Target, an MbtH-like domain-containing protein: MSDSEDSETIFRVVVNHEEQYSIWPATRDLPLGWRAEGTEGTRAACLQHIEKVWTDMRPLSLRQAMDGQGGQ

Starting antibody Fv: VH: EVQLVQSGAEVKKPGESLKISCKGSGYDITDDFMGWVRQMPGKGLEWMGFIFPRAGRANYAPSFQGQVTISADKSISTAYLQWSSLKASDTAMYYCARIRLVDAYRLLESWGQGTLVTVSS VL: DIQMTQSPSSLSASVGDRVTITCRASQSINNFLAWYQQKPGKAPKLLIYAASSLQSGVPSRFSGSGSGTDFTLTISSLQPEDFATYYCQQNYKFPLTFGQGTKVEIK

Predicted complex (target, then binder):
């Protein structure tokens, strides 16, 4: 992915089963192990969404292990 | 062109505090993550954690949680790695590295030159 | 965490040799595997991403293969500048984890 494409490219916010986030070009097949989260837009819009929703950046399995009860 | 420039080598005593820096240029550091990697003398690479500077939120590998603080000052495009009380076992080379958020591959494509931290009694 | 195990820990080879380094993940990481080269006193350099994609500027004698849990880095004809330590790294999920490294030495 080239930096030069990002201003006009539509991205999808993607998330894996460990609740970790990335963005991905909307025109490309999703990377293995990742699903569309539902948010699409410019790079800036997707990053703003991730900033808002990804508040605990530990993988889900680690959060559950460290919290002893599968935490919040 | 992307460049990551780290602060200079440090020689410290156990119990002292330290904050080392990594300044990014050639891109907006709030678009990506900044990671930190430790390499103890003669040893391999160890992932310490990262910061998402846009959000000001850090994530730590389990063995480093509570041992260091990762932070950033986005107004000067700089990430930090900080110890409140150094131990001799903190002696190592520390690298920062850019991780592009736009690509799920989490590539450590651009690296700083490294900061050697020596902690000796 | 995902454990990454490299083999061998070190090897000796001559210029012109074919060198193969393997890396095994403790769980499936699909193709989210990168290879790095590190020379003494220098930061690591990305060689291969997505298991088999060659990073820009990296000579074609380097290649990667594998998916799931078993991966291989191959140097088809070893050159003098290739004597270094090589690391695999999973980039499927945080925390990122590296193999322990493989030192390639001149015979």
């Amino acid at each position: 992915m080239s930096d030069s494409e990002d201003s006009e490219t539509i991205f999808r916010v993607v998330v894996n089963h460990e609740e970790q986030y990335s963005i991905w070009p909307a025109t490309r097949d999703l990377p293995l192990g990742w699903r569309a989260e539902g948010t699409e837009g410019t790079r800036a819009a997707c990053l703003q969404h991730i900033e808002k929703v990804w508040t605990d950046m530990r993988p889900l399995s680690l959060r559950q292990a460290m919290d002893g009860q599968g935490g919040q | 062109e992307v460049q990551l420039v780290q602060s200079g080598a440090e020689v410290k005593k156990p119990g002292e505090s330290l904050k080392i820096s990594c300044k990014g240029s050639g891109y907006d550091i709030t678009d990506d993550f900044m990671g930190w990697v430790r390499q103890m003398p003669g040893k391999g690479l160890e992932w310490m954690g990262f910061i998402f500077p846009r959000a000001g939120r850090a994530n730590y590998a389990p063995s480093f949680q509570g041992q260091v603080t990762i932070s950033a000052d986005k107004s000067i495009s700089t990430a930090y790695l900080q110890w409140s009380s150094l131990k001799a076992s903190d002696t190592a080379m520390y690298y920062c590295a850019r991780i592009r958020l736009v690509d799920a591959y989490r590539l450590l494509e651009s690296w700083g030159q490294g900061t050697l931290v020596t902690v000796s009694s | 965490d995902i454990q990454m195990t490299q083999s061998p820990s070190s090897l000796s080879a001559s210029v012109g040799d074919r060198v193969t380094i393997t890396c095994r993940a403790s769980q499936s990481i699909n193709n989210f595997l990168a290879w790095y080269q590190q020379k003494p006193g220098k930061a690591p350099k990305l060689l291969i991403y997505a298991a088999s994609s060659l990073q820009s500027g990296v000579p074609s004698r380097f290649s990667g293969s594998g998916s799931g849990t078993d991966f291989t880095l191959t140097i088809s004809s070893l050159q003098p500048e290739d004597f270094a330590t090589y690391y695999c790294q999973q980039n499927y999920k945080f925390p990122l984890t590296f193999g322990q490294g493989t030192k390639v030495e001149i015979k």

The site combines a strand running through Gln20 to Trp24, a helix bearing Arg43, Leu47 and Glu51, and loops carrying Leu32, Trp34, Trp54 and Met57. At the start, CDR-H3 lay along the strand, CDR-H2 covered the helix and Met57, and VL reached His17, Glu18, Leu32 and Trp34.

All structures and binding changes here were computed, not measured. Numbering is sequential along each chain. Antibody residues carry VH or VL, and unmarked residues are the target's. Each design was made from, and compared with, the best so far, called the parent.

## Design 1

VH R54M/L101E was predicted to bind worse than the starting antibody. VH Leu101 had packed against Leu47 while its backbone hydrogen-bonded to Ser22 and Ile23; the glutamate kept only a bond to Ser22. VH Met54 preserved the arginine's helix contacts, so a charge in a hydrophobic spot seems the likelier cause.

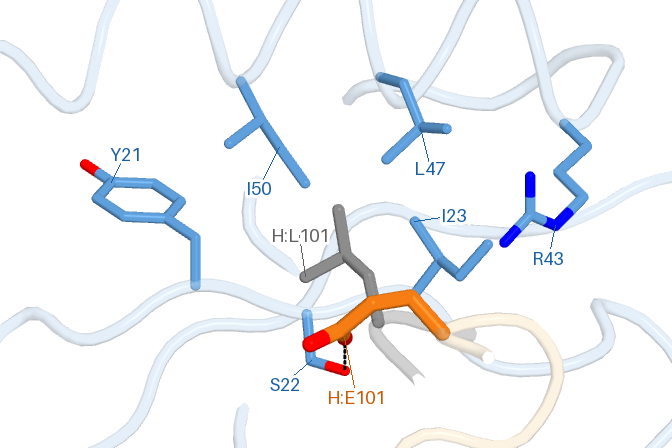
VH L101E near Ser22, Ile23 and Leu47, with the old side chain gray, the new one orange and target residues blue. Dashes in these pictures mark polar contacts in a single prediction; some don't hold up in repeat predictions, and the text doesn't count them.

## Design 2

With VH F52W/A55Y, predicted binding was worse. The tryptophan reached Leu47 but gave up Met57, and the tyrosine leaned on Glu51, which the alanine had only grazed. VH Arg54 meanwhile lost both its helix contacts, suggesting that the larger rings crowded their neighbor out.

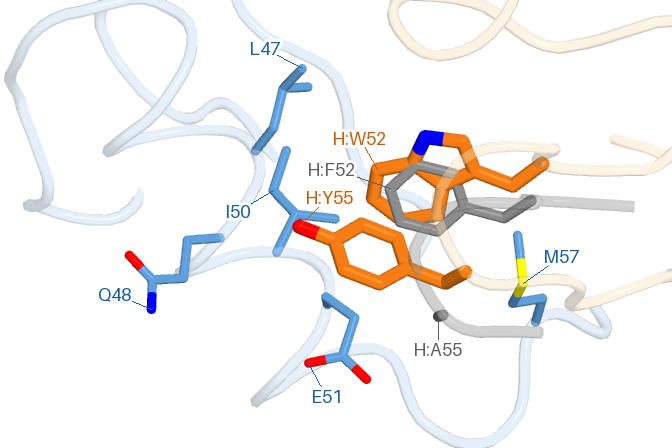
VH F52W/A55Y beside Leu47, Ile50, Glu51 and Met57.

## Design 3

The single substitution VH Y105V was predicted to bind far worse. The tyrosine had rested on Trp24, whereas valine made no stable contact. VH Leu101 also lost Leu47 and its backbone bond to Ile23, so the ring probably helped seat the whole loop.

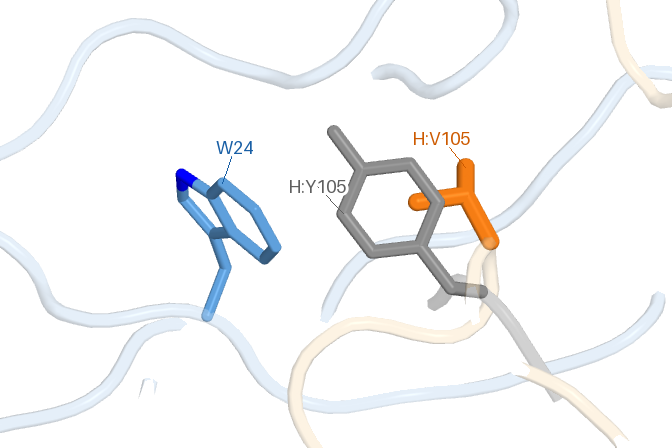
VH Y105V next to Trp24.

## Design 4

VH A55S/R106K gave worse predicted binding. Serine skimmed Glu51 just as alanine had. The lysine lay against Trp34 but lacked the arginine's hydrogen bond to the Tyr21 backbone, a possible cost that could not be separated from the serine's effect.

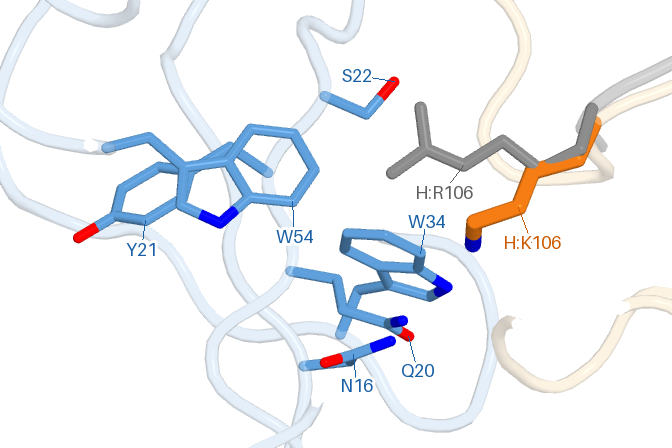
VH R106K among Gln20, Tyr21 and Trp34.

## Design 5

The pair VH F33Y/A104V was predicted to bind worse. The tyrosine kept Trp54 and added a hydrogen bond to the Tyr21 backbone. The valine still met Trp24 and Trp34 and reached Pro31, but the alanine's backbone bond to Ser22 was gone. A branched side chain may have held the loop off the strand.

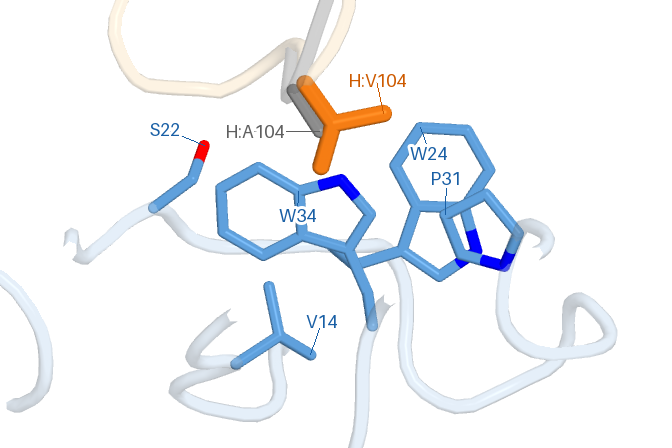
VH A104V by Ser22, Trp24, Pro31 and Trp34.

## Design 6

For VH D31E/F33T, the prediction was far worse binding. The original residues had packed against Leu47 and Trp54, respectively. The variant could not be placed reliably on the target, so no new contacts were available to explain the drop.

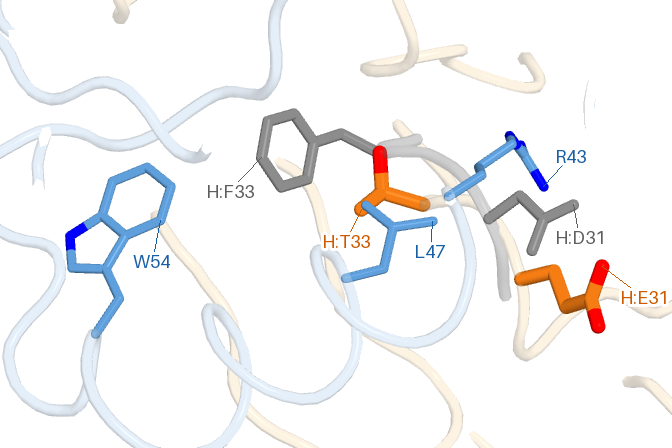
VH D31E/F33T with Arg43, Leu47 and Trp54.

## Design 7

VH R57M/L101Q was predicted to bind worse. Glutamine retained the leucine's contacts, though it put a polar group beside Leu47. Methionine still covered Thr55 and Met57 but could not replace the arginine's hydrogen bonds to the backbone of Glu51 and Trp54. Either could have contributed.

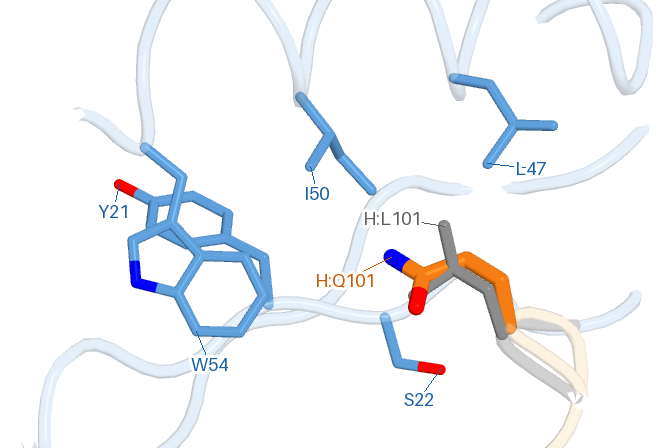
VH L101Q near Ser22, Leu47 and Ile50.

## Design 8

Combining VH R106K with VL F32Y left predicted binding about the same. This time the lysine kept the bond to the Tyr21 backbone. Where the phenylalanine had packed on Trp34, the tyrosine hydrogen-bonded to it and to the Leu32 backbone. Those bonds brought no net gain, and the parent stayed.

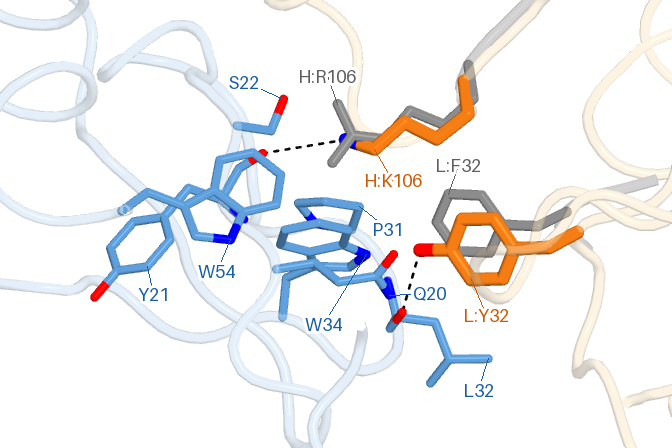
VH R106K and VL F32Y with Tyr21, Leu32 and Trp34.

## Design 9

VH Y105P with VL Y92F was predicted to bind worse. Proline still touched Trp24, although it offers less surface than tyrosine. Without its hydroxyl, VL residue 92 left His17, losing both a hydrogen bond and packing, and only brushed the loop from Leu32 to Trp34. VL Lys93 also stopped packing against Glu18.

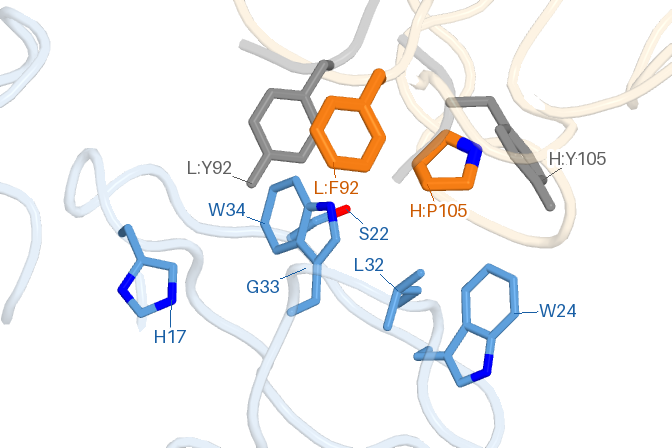
VL Y92F and VH Y105P with His17, Trp24 and Trp34.

## Design 10

VH G56S/R106F was predicted to bind better and became the parent. The phenylalanine exchanged the arginine's bond to Tyr21 for packing against Gln20 and Trp34. New backbone hydrogen bonds also joined VH Asp103 to Ile23 and VL Tyr92 to Gln20. An aromatic ring plausibly suits this tryptophan-lined surface. VH residue 56 made no lasting contact before or after, but the serine may have helped indirectly.

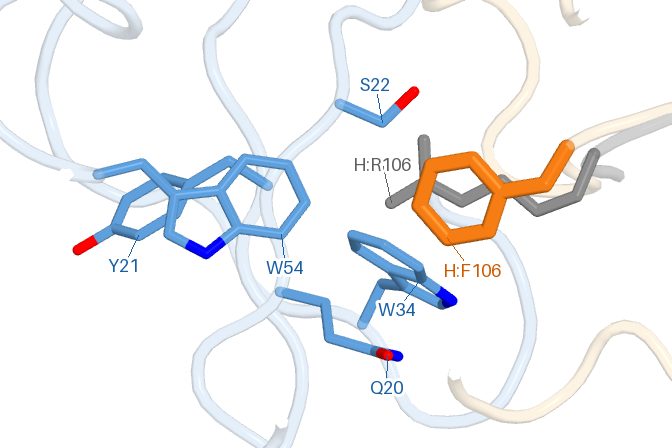
VH R106F among Gln20, Trp34 and Trp54.

## Design 11

On the new parent, VH R54M/A104Q was predicted to bind far worse. No trustworthy pose emerged. The arginine had lain on Leu47 and Glu51, and the alanine against Trp24 and Trp34. Since methionine had kept the helix contacts in design 1, I suspect the glutamine was too large for its place.

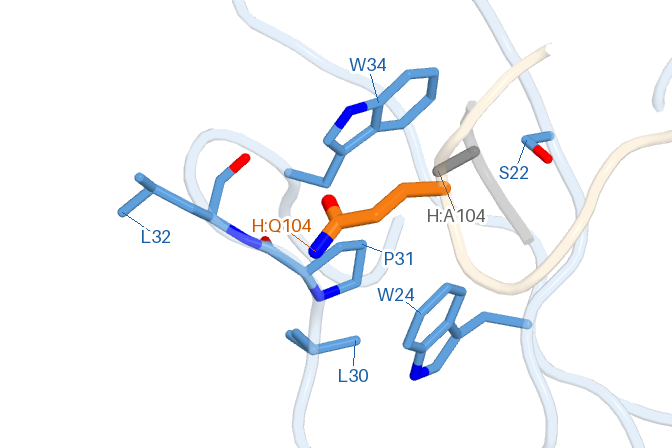
VH A104Q, laid onto the parent's pose, near Ser22, Trp24 and Trp34.

## Design 12

Predicted binding was far worse for VH D103I/A104M. Isoleucine lost the aspartate's salt bridge to Arg28 and its backbone bond to Ile23. Methionine held Trp24 but neither Ser22 nor Trp34, and VH Leu101 lost its bond to Ile23 too. The loop's pairing with the strand appeared to have come undone.

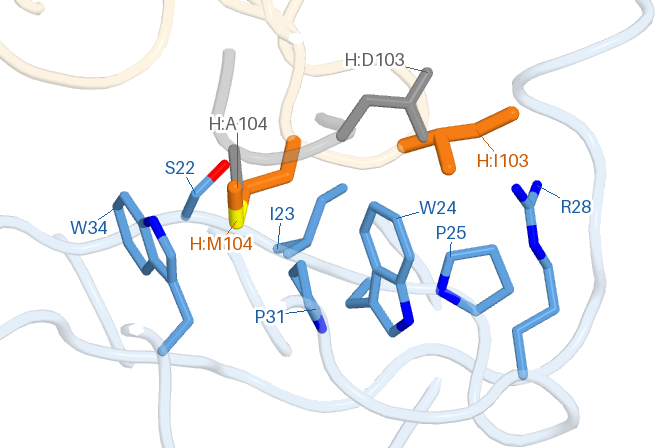
VH D103I/A104M with Ser22, Ile23, Trp24, Arg28 and Trp34.

## Design 13

VL N30D alone was predicted to bind worse. Asparagine had packed against Leu32, while aspartate only grazed Pro31 and Leu32, perhaps because a charge is costly against nonpolar side chains. Farther away, CDR-H3 lost contacts with Phe11 and Ile23.

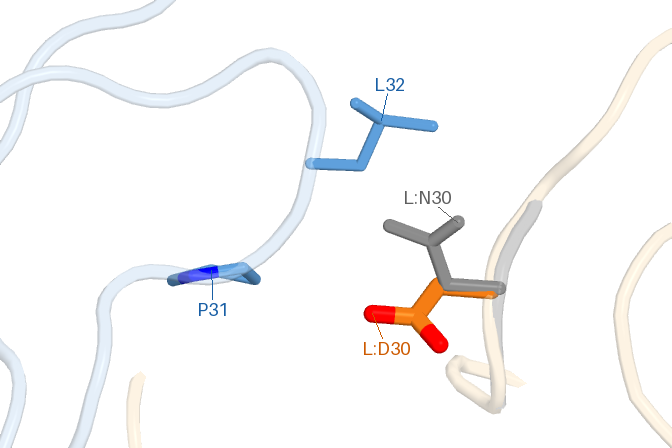
VL N30D near Pro31 and Leu32, with the parent laid onto the new pose.

## Design 14

VH F50L improved predicted binding and was carried forward. Leucine made only slight contact with Met57, on which the phenylalanine had packed, but the surroundings gained. VH Phe52 met Ile50, VH Asn59 bonded to the Met57 backbone, and VL Phe94 reached Trp54. The smaller residue may have let these settle, although the first two contacts had also appeared in designs 12 and 13.

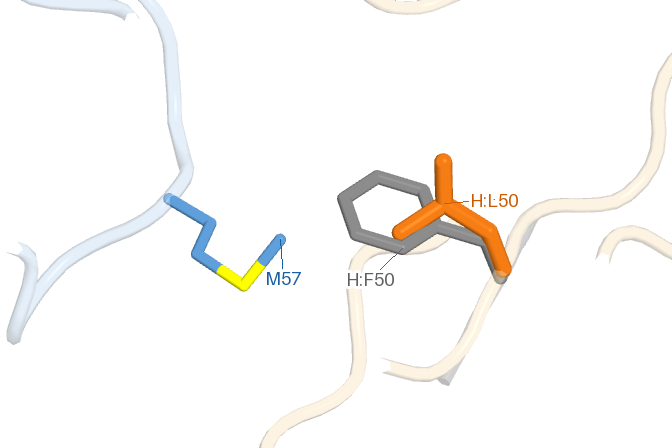
VH F50L beside Met57.

## Design 15

VH N59W/F106M was predicted to bind far worse than this parent. Tryptophan spread over Met57, Arg58 and Pro59 at the price of the asparagine's backbone hydrogen bond. Methionine lost the phenylalanine's packing on Gln20 and hardly reached Trp34. New salt bridges from CDR-H1 to Arg43 evidently did not compensate.

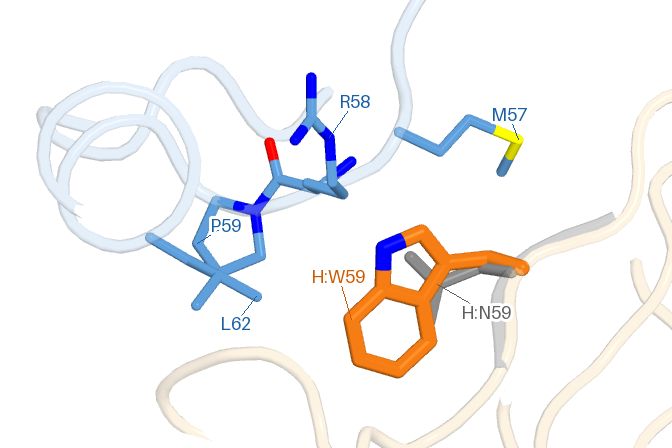
VH N59W against Met57, Arg58 and Pro59.

## Design 16

Adding one hydroxyl, in VL F94Y, made predicted binding far worse. The phenylalanine had packed on Trp54, with its backbone bonded to Gln20; the tyrosine lost both and lay on Pro59. VL Tyr92 and VL Lys93 lost hydrogen bonds to Gln20 and Ser61, respectively. The hydroxyl probably did not fit, displacing CDR-L3.

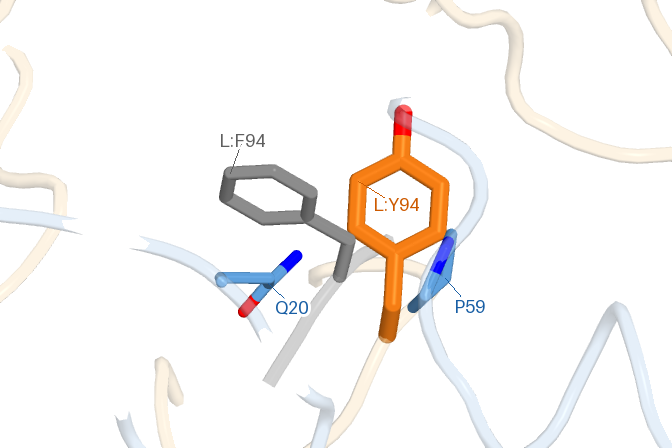
VL F94Y near Gln20 and Pro59, with the parent laid onto the new pose.

## Design 17

VH F33L with VL F32M was predicted to bind better and became the parent. The VH ring had covered Trp54 and Met57, and the VL ring Leu32 and Trp34. Their replacements barely reached Met57 and Trp34, but VH Ala104 gained a backbone hydrogen bond to Trp34. Less bulk may have let CDR-H3 sit closer, though the contacts explain the gain only partly.

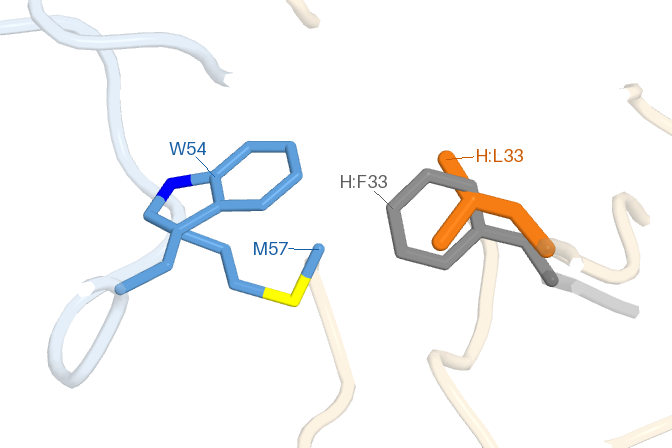
VH F33L near Trp54 and Met57.

## Design 18

For VH R98K with VL F94E, predicted binding was far worse. Lysine did not maintain the arginine's salt bridge to Asp3. Glutamate hydrogen-bonded to Gln20 but left Trp54 for Pro59, and the neighboring VL residues lost their bonds to Gln20 and Ser61. The echo of design 16 suggests that a polar group at VL position 94 unsettles this loop.

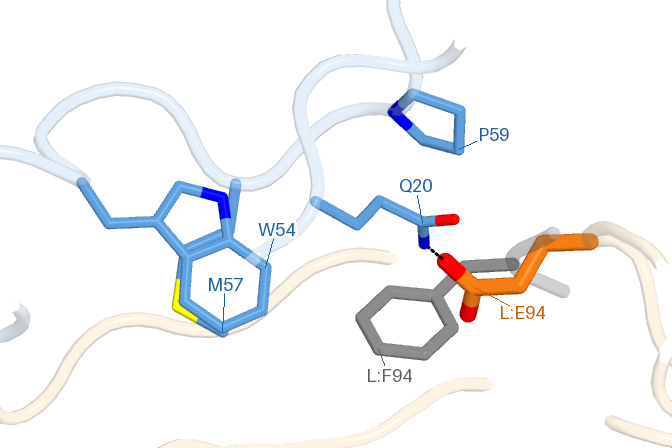
VL F94E with Gln20, Trp54 and Pro59.

## What the target wants

The best was design 17, carrying VH F33L/F50L/G56S/R106F and VL F32M. It had a confidently modelled interface and was predicted to bind far better than the start.

Final sequence: VH: EVQLVQSGAEVKKPGESLKISCKGSGYDITDDLMGWVRQMPGKGLEWMGLIFPRASRANYAPSFQGQVTISADKSISTAYLQWSSLKASDTAMYYCARIRLVDAYFLLESWGQGTLVTVSS VL: DIQMTQSPSSLSASVGDRVTITCRASQSINNMLAWYQQKPGKAPKLLIYAASSLQSGVPSRFSGSGSGTDFTLTISSLQPEDFATYYCQQNYKFPLTFGQGTKVEIK

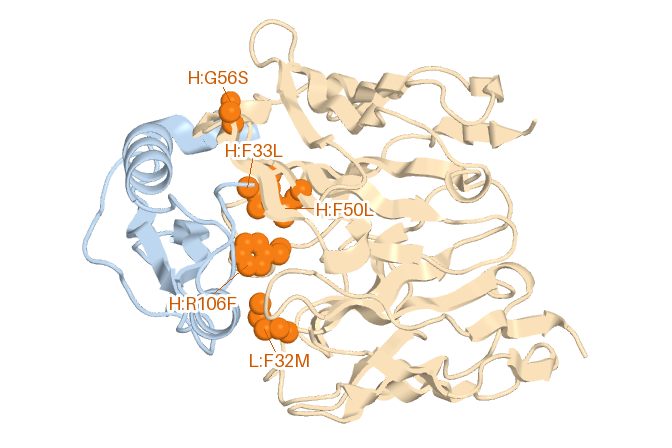
The final complex, with the target pale blue, the antibody pale orange and side chains changed from the start as orange spheres.

The predictions favor a CDR-H3 whose backbone pairs with Ser22 and Ile23, with VH Leu101 on Leu47, VH Val102 on Phe11, a small VH Ala104, and aromatic VH Tyr105 and VH Phe106 against Trp24 and Trp34. Trp54 favors the plain ring of VL Phe94, and Leu32 the neutral VL Asn30. Around this core, they favor keeping VH Phe52 and VH Arg54 on the helix, along with the polar links from VH Arg57 and VH Asn59 to the target backbone, VH Arg98 to Asp3, and VL Tyr92 to His17.

They also favor trimming rings to medium-sized hydrophobic residues at VH 50 and, as a pair, at VH 33 and VL 32. They argue against larger residues at VH 104, extra bulk in CDR-H2, and polar or charged groups at VH 101 and VL 94. Only VH F50L, VH Y105V, VL N30D and VL F94Y were tried alone, so the other preferences are less certain.